Researcher: The target is an archaeal HypC/HybG/HupF family hydrogenase formation chaperone: MCLAYPGKVVELKNKGAVALVDYGNQQREASNVLMHAKPGQWVLVQQKVIVQTLSKKEALESLDAWSEAAKEETKES

The starting nanobody, numbered sequentially like the target, is: QVQLVESGGGLVQAEGSLRLSCLVSGDYTIGVILGWYRQAPGKQREFVARIYGNGMPEYADSVRGRFTISKDNSKKTLYLQMGSLQPEDTAVYYCRLLGRNSYWGQGTQVTVSS

The two are predicted to dock like this:
């Protein structure tokens, strides 16, 4: 998973210290001890730690940006 | 609506340096990806560099180590510091924003003389 790709917190574990983060095609655990994100929040994860929360608008724009970047890397002939 | 205006292009001797700027105006968030592309005469437009929302840069192999992309969120400005310029870097350089929509600037000419 790329460092800047947003995920959505779907579950908290270990009294909130661990979050299950959904990226669409997979879910991964991340430490939640820095940001204390809640279920439903969008986040950025770096080295298995949630390091930033994003608004829904920011997250959706980021996902659209990644989708556009992927199209450029897939060159048609 | 987003608008992009490039500046800083010009004529420079080989091995010289230039700094391009791109002023980004309009309604966008930190989630966007900003980048530089270039088009030399008779060639297709090619990727030069991009910077992700978290500040991580990515470069084309042809410019890695010579060019540096950066941004200043307070000034809404994207930069490209170009060093060790060679004649093959001659092109029109375009600023781009990738978000909900994709936007291009109108370009700035960079000419590197031998």
């Amino acid at each position: 998973m790329c460092l800047a790709y947003p995920g959505k917190v779907v579950e908290l574990k270990n009294k909130g210290a661990v979050a299950l983060v959904d990226y669409g095609n997979q879910q991964r655990e991340a430490s939640n001890v820095l940001m204390h994100a809640k279920p439903g929040q969008w986040v950025l994860v770096q080295q298995k730690v949630i390091v930033q929360t994003l608004s829904k608008k920011e997250a959706l724009e980021s996902l659209d940006a990644w989708s556009e970047a992927a199209k450029e890397e897939t060159k048609e002939s | 609506q987003v608008q992009l205006v490039e500046s800083g292009g010009g004529l420079v001797q080989a091995e010289g340096s230039l700094r391009l700027s791109c002023l980004v105006s309009g309604d966008y968030t930190i989630g966007v990806i900003l980048g530089w592309y270039r088009q030399a005469p008779g060639k297709q437009r090619e990727f030069v560099a991009r910077i992700y929302g978290n500040g991580m840069p990515e470069y084309a192999d042809s410019v890695r180590g010579r060019f540096t992309i950066s941004k200043d969120n307070s000034k809404k400005t994207l930069y490209l510091q170009m060093g060790s310029l060679q004649p093959e870097d001659t092109a029109v350089y375009y600023c781009r924003l990738l978000g909900r929509n994709s936007y291009w600037g109108q370009g700035t000419q960079v000419t590197v003389s031998s």

All structures and binding effects here are computed, not measured.

Researcher: The first round is Y28M in the nanobody's CDR1, where Tyr28 only grazes the target's Glu61. Which is predicted to bind more tightly, the variant or the starting baseline?

Modeller: The baseline. The variant cannot be placed on the target with confidence. So light a contact hardly explains the loss, but the ring may help shape the loop.

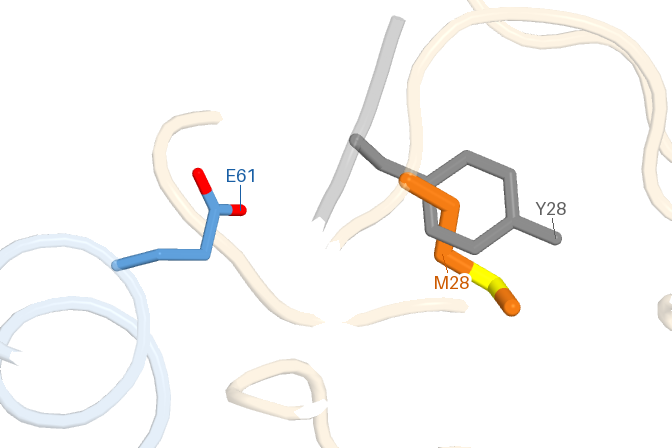
Y28M near the target's Glu61, with the old side chain gray, the new one orange and target residues blue. Throughout, dashed lines are the polar contacts of just the one model drawn; some don't hold up in repeat predictions, and the text doesn't count them.

Researcher: Next is L98W in CDR3, where Leu98 rests against the target's helical Ala65 and Ala69. Is predicted binding increased, decreased or unchanged?

Modeller: Essentially unchanged, so Leu98 stays. Tryptophan covers both alanines and reaches the target's Glu68, but the nanobody's Arg50 loses its salt bridge to Glu72 on the same helix. The gain and loss may cancel.

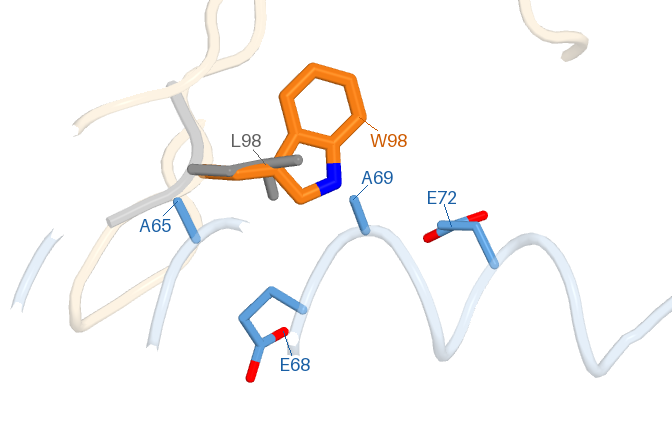
L98W with the target's Ala65, Glu68, Ala69 and Glu72.

Researcher: E58K changes the nanobody's Glu58, in CDR2, which sits near the target's like-charged Glu73. Is the variant modelled as tighter or looser?

Modeller: Tighter, and it becomes the baseline. Lys58 lies against Glu73 and forms a salt bridge, probably turning repulsion into attraction. Elsewhere, the nanobody's Arg50 pairs with the target's Glu76, its Tyr52 hydrogen-bonds to Glu73, and its Leu98 meets Glu68.

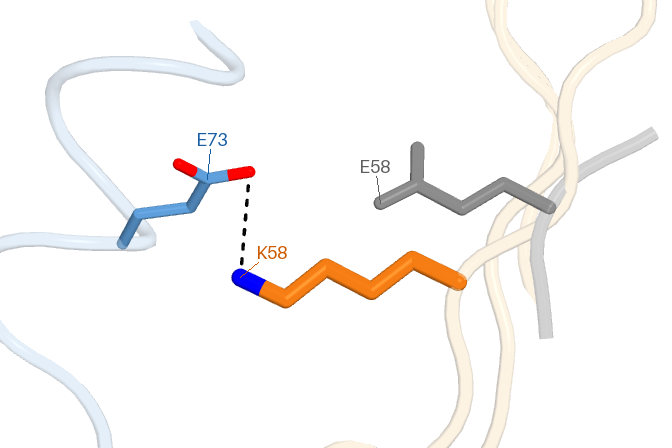
E58K beside the target's Glu73.

Researcher: Y52K is also in CDR2. Tyr52 leans on the target's Trp66, besides making that hydrogen bond to Glu73. Should we expect a stronger binder or a weaker one?

Modeller: A much weaker one, with no reliable bound arrangement predicted. Positive charge alone is apparently not enough near this acidic helix. Lysine probably cannot replace a ring that both covers tryptophan and presents a hydroxyl to glutamate.

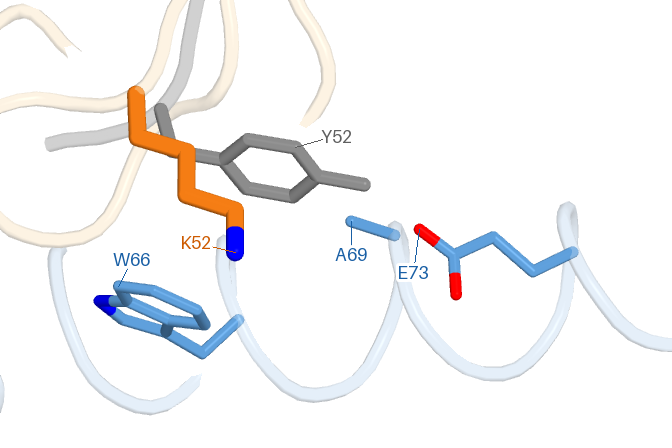
Y52K laid onto the earlier design's pose, with the target's Trp66, Ala69 and Glu73.

Researcher: In CDR1, Ile33 nestles against the target's Ala65 and Trp66. Between I33Y and the baseline, which has the tighter predicted binding?

Modeller: The baseline, by a wide margin. The variant's placement is uncertain, so its contacts are unknown. Tyrosine may be too long and rigid for a space that suits a compact, branched side chain.

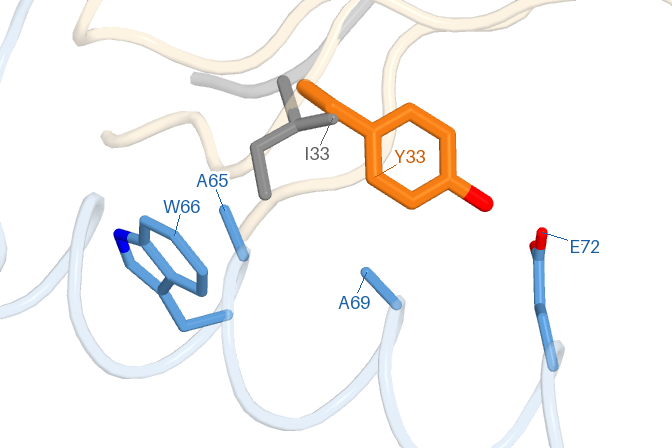
I33Y laid onto the earlier design's pose, with the target's Ala65, Trp66, Ala69 and Glu72.

Researcher: Y28N returns to CDR1's Tyr28 and its glancing contact with the target's Glu61. How would you classify the predicted effect on binding?

Modeller: Greatly decreased, again without a dependable pose. Small, polar asparagine fares worse than methionine did against its own baseline, which would fit a need for bulk to support the loop.

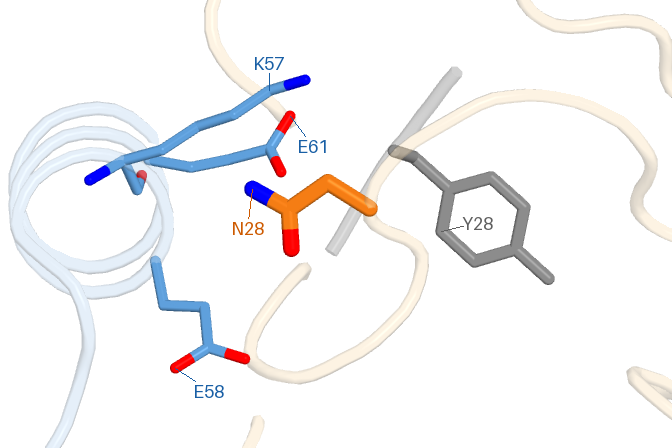
Y28N laid onto the earlier design's pose, with the target's Lys57, Glu58 and Glu61.

Researcher: Gly99 in CDR3 just brushes the target's Glu61, Asp64 and Ala65. Does G99D come out tighter or looser in the predictions?

Modeller: Far looser, and no convincing complex emerges. Aspartate would bring negative charge up to an already acidic surface. The loop may also need glycine's small size or flexibility, and this substitution cannot separate those explanations.

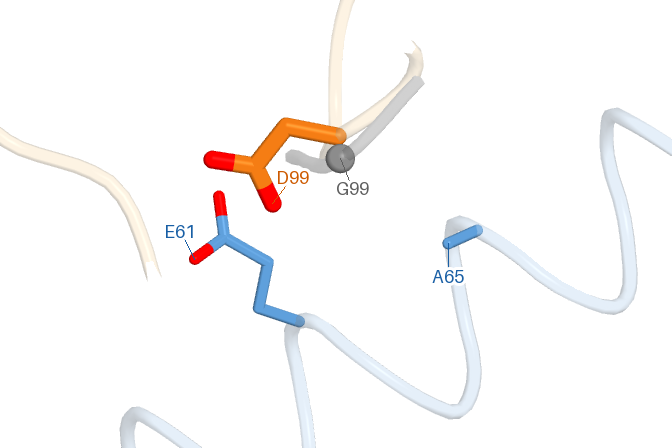
G99D laid onto the earlier design's pose, with the target's Glu61 and Ala65.

Researcher: G31A adds a methyl group in CDR1, where Gly31 skims the target's Glu58, Glu61, Ser62 and Ala65. Is the predicted binder stronger or weaker?

Modeller: Weaker, and where it sits is in doubt. The loop runs close to the helix here, so even a methyl may crowd it or disfavor the backbone shape it needs.

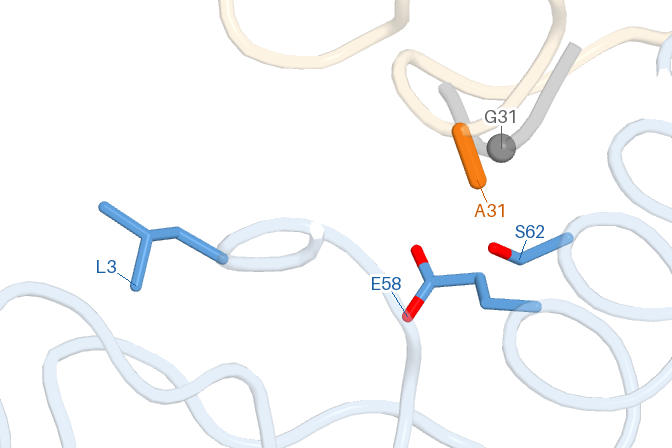
G31A with the target's Leu3, Glu58 and Ser62.

Researcher: Y28F removes only the hydroxyl from Tyr28, the CDR1 residue at the edge of the target's Glu61. Which is expected to hold the target more tightly, variant or baseline?

Modeller: The baseline. Phe28 makes no consistent target contact, and the nanobody's Arg100 no longer rests against Glu61. Since keeping the ring is not enough, tyrosine's bulk and hydroxyl may both help organize the loops, though the contacts do not show how.

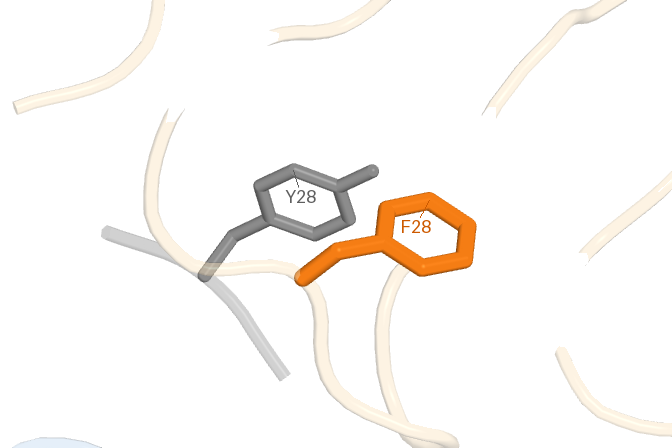
Y28F with the old binder laid onto the new pose, and no target residue close enough to draw.

Researcher: G53I is in CDR2, where Gly53 makes only faint contact with the target's Ala4. Does computed binding rise, fall or stay level?

Modeller: It rises, and Ile53 joins Lys58 in the baseline. Isoleucine fits against the target's Ala4 and its strand residues Leu44 and Leu54. Burying this nonpolar patch probably outweighs the packing that the nanobody's Thr29 and Arg100 lose at the target's Glu61.

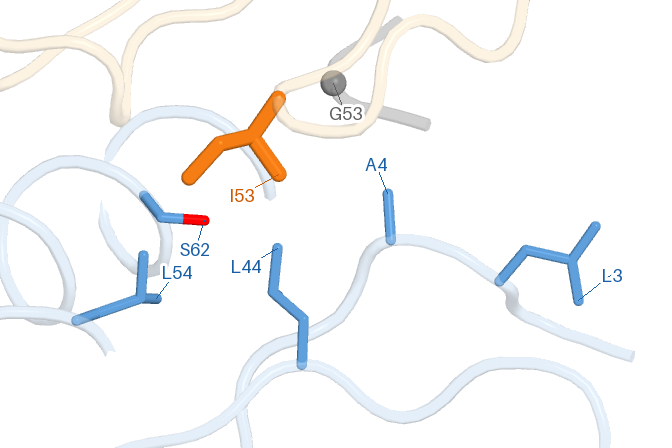
G53I with the target's Leu3, Ala4, Leu44, Leu54 and Ser62.

Researcher: Met56 in CDR2 has no persistent contact with the target. Is M56Q predicted to be tighter or looser than the baseline?

Modeller: Neither, and Met56 stays. Glutamine finds no lasting partner either, so the change in polarity probably has little to act on.

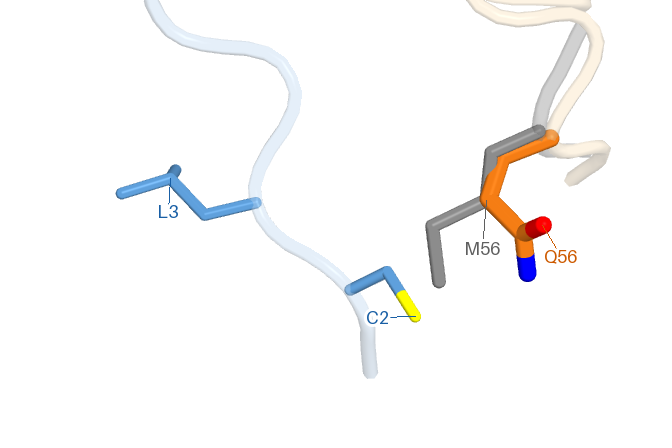
M56Q near the target's Cys2 and Leu3.

Researcher: L98Q alters CDR3's Leu98, which now lies across the target's Ala65, Glu68 and Ala69. Does the modelling suggest a stronger binder or a weaker one?

Modeller: A far weaker one. Gln98 only grazes those residues and Glu72, although the nanobody's Thr29 regains its packing against the target's Glu61. Since tryptophan is tolerated, this alanine-rich face appears to need nonpolar cover more than one exact shape.

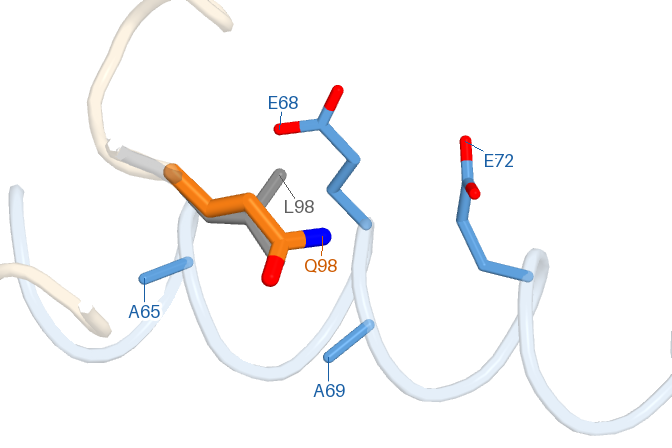
L98Q with the target's Ala65, Glu68, Ala69 and Glu72.

Researcher: In CDR2, Asn54 sits against the target's Ala4. Comparing N54L with the baseline, which is predicted to bind more tightly?

Modeller: The N54L variant, which becomes the baseline. The new leucine keeps the Ala4 contact and reaches the target's Leu44 and Gln46. It likely extends the hydrophobic cover begun by the neighboring Ile53, on a patch less suited to a polar amide.

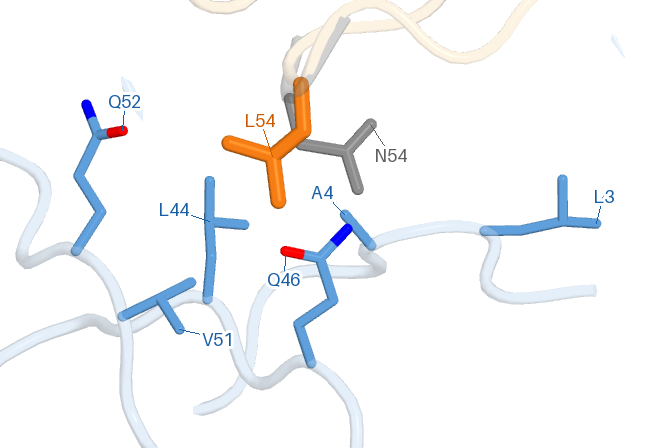
N54L with the target's Leu3, Ala4, Leu44, Gln46, Val51 and Gln52.

Researcher: In this baseline, CDR2's Met56 rests on the target's Cys2 and Leu3. What is the predicted effect of M56Q now: increased binding, decreased or unchanged?

Modeller: About unchanged, so it is not kept. Gln56 lightly brushes the target's Met1 through Ala4 and Gln46, while the nanobody's Tyr52 loses its hydrogen bond to the target's Glu73. Methionine's contacts seem to contribute little.

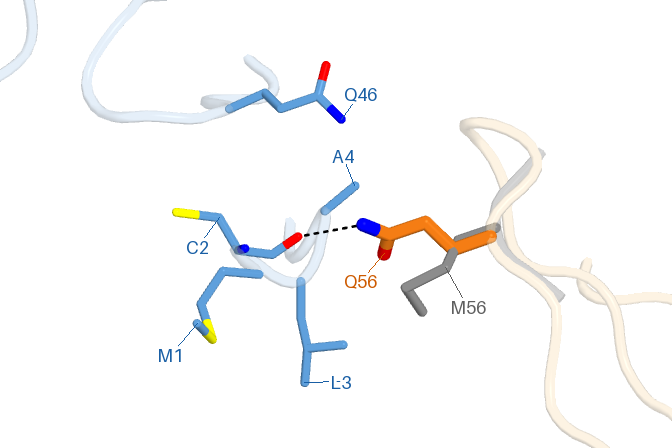
M56Q with the target's Met1, Cys2, Leu3, Ala4 and Gln46.

Researcher: M56V puts a shorter, branched side chain in place of that methionine beside the target's Cys2 and Leu3. Is it modelled as tighter or looser?

Modeller: Neither; predicted affinity roughly matches the baseline, which stands. Valine still meets Leu3 but gives up Cys2, suggesting that the Cys2 contact is dispensable.

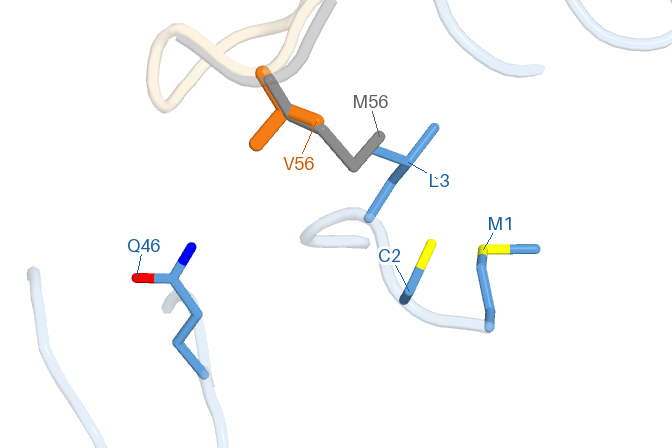
M56V with the target's Met1, Cys2, Leu3 and Gln46.

Researcher: M56Y offers an aromatic ring where Met56 meets the target's Cys2 and Leu3. Is the expected result a stronger binder or a weaker one?

Modeller: Neither, so methionine remains. Tyrosine also settles against Leu3 alone. With polar, branched and aromatic replacements all equivalent, this position probably lies at a forgiving rim of the interface.

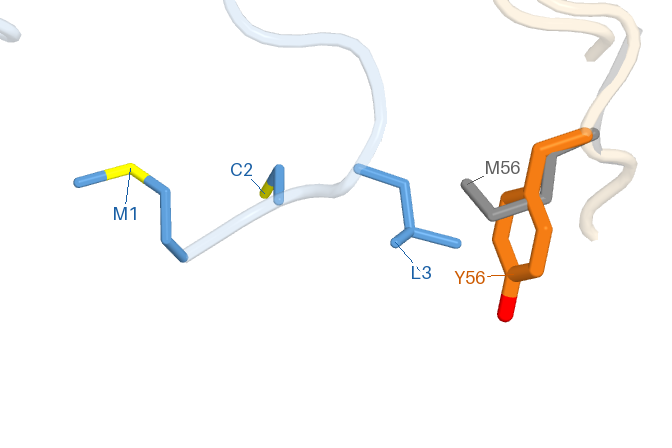
M56Y with the target's Met1, Cys2 and Leu3.

Researcher: Arg100 in CDR3 has a backbone hydrogen bond with the target's Glu61. Which is computed to bind more tightly, R100K or the baseline?

Modeller: They look equivalent, and Arg100 stays. Lysine preserves both that bond and the positive charge, so arginine's particular tip seems unnecessary.

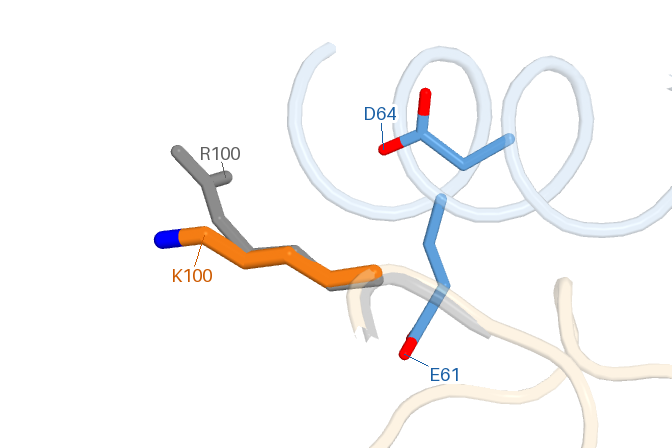
R100K with the target's Glu61 and Asp64.

Researcher: V32I lengthens CDR1's Val32, which presses against the target's Glu61. Does predicted binding increase, decrease or hold steady?

Modeller: It holds about steady, and Val32 stays. Isoleucine makes the same contact, so its extra carbon probably buries little additional surface.

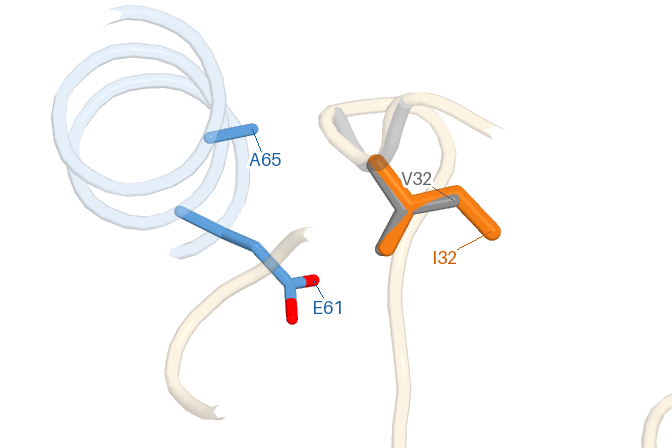
V32I with the target's Glu61 and Ala65.

Researcher: Which design is best overall?

Modeller: The one carrying E58K, G53I and N54L. It is predicted to bind far better than the starting nanobody, with a confidently modelled interface. Its sequence is: QVQLVESGGGLVQAEGSLRLSCLVSGDYTIGVILGWYRQAPGKQREFVARIYILGMPKYADSVRGRFTISKDNSKKTLYLQMGSLQPEDTAVYYCRLLGRNSYWGQGTQVTVSS

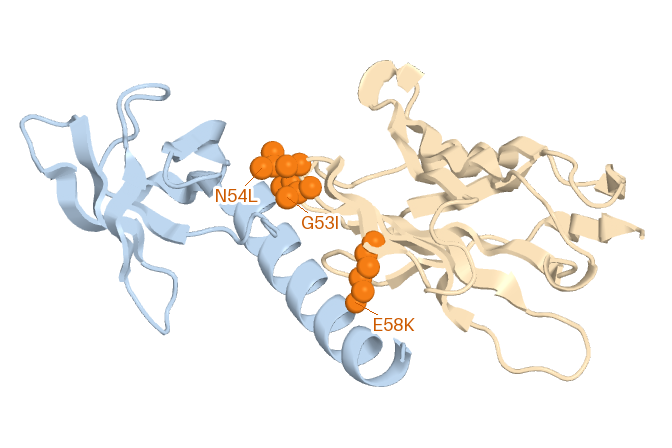
The whole final complex, with the target pale blue, the binder pale orange and side chains that differ from the start as orange spheres.

Researcher: What does this target want from a binder?

Modeller: The predictions favor positive charge facing the target's Glu72, Glu73 and Glu76, supplied by the nanobody's Arg50, Lys58 and Arg96. Of these, only position 58 is tested directly. They also favor nonpolar cover in two places: branched side chains at nanobody positions 53 and 54 over the target's patch around Ala4, Leu44 and Leu54, and compact Ile33 with a hydrophobic residue at 98 along the target's Ala65, Trp66 and Ala69. The nanobody's Tyr52 appears to link both kinds of chemistry, meeting the target's Trp66 with its ring and Glu73 with its hydroxyl.

Further along the helix, the nanobody's Asp27 pairs with the target's Lys57, and its Thr29 hydrogen-bonds to Glu61, though neither is varied. Nanobody position 56 is permissive, and 32 and 100 accept conservative swaps.

The predictions argue against acidic residues at nanobody positions 58 and 99, glutamine at 98, lysine at 52 and a bulky ring at 33. They also favor leaving Tyr28, Gly31 and Gly99 alone: these hardly touch the target, yet every replacement tried lowers predicted binding.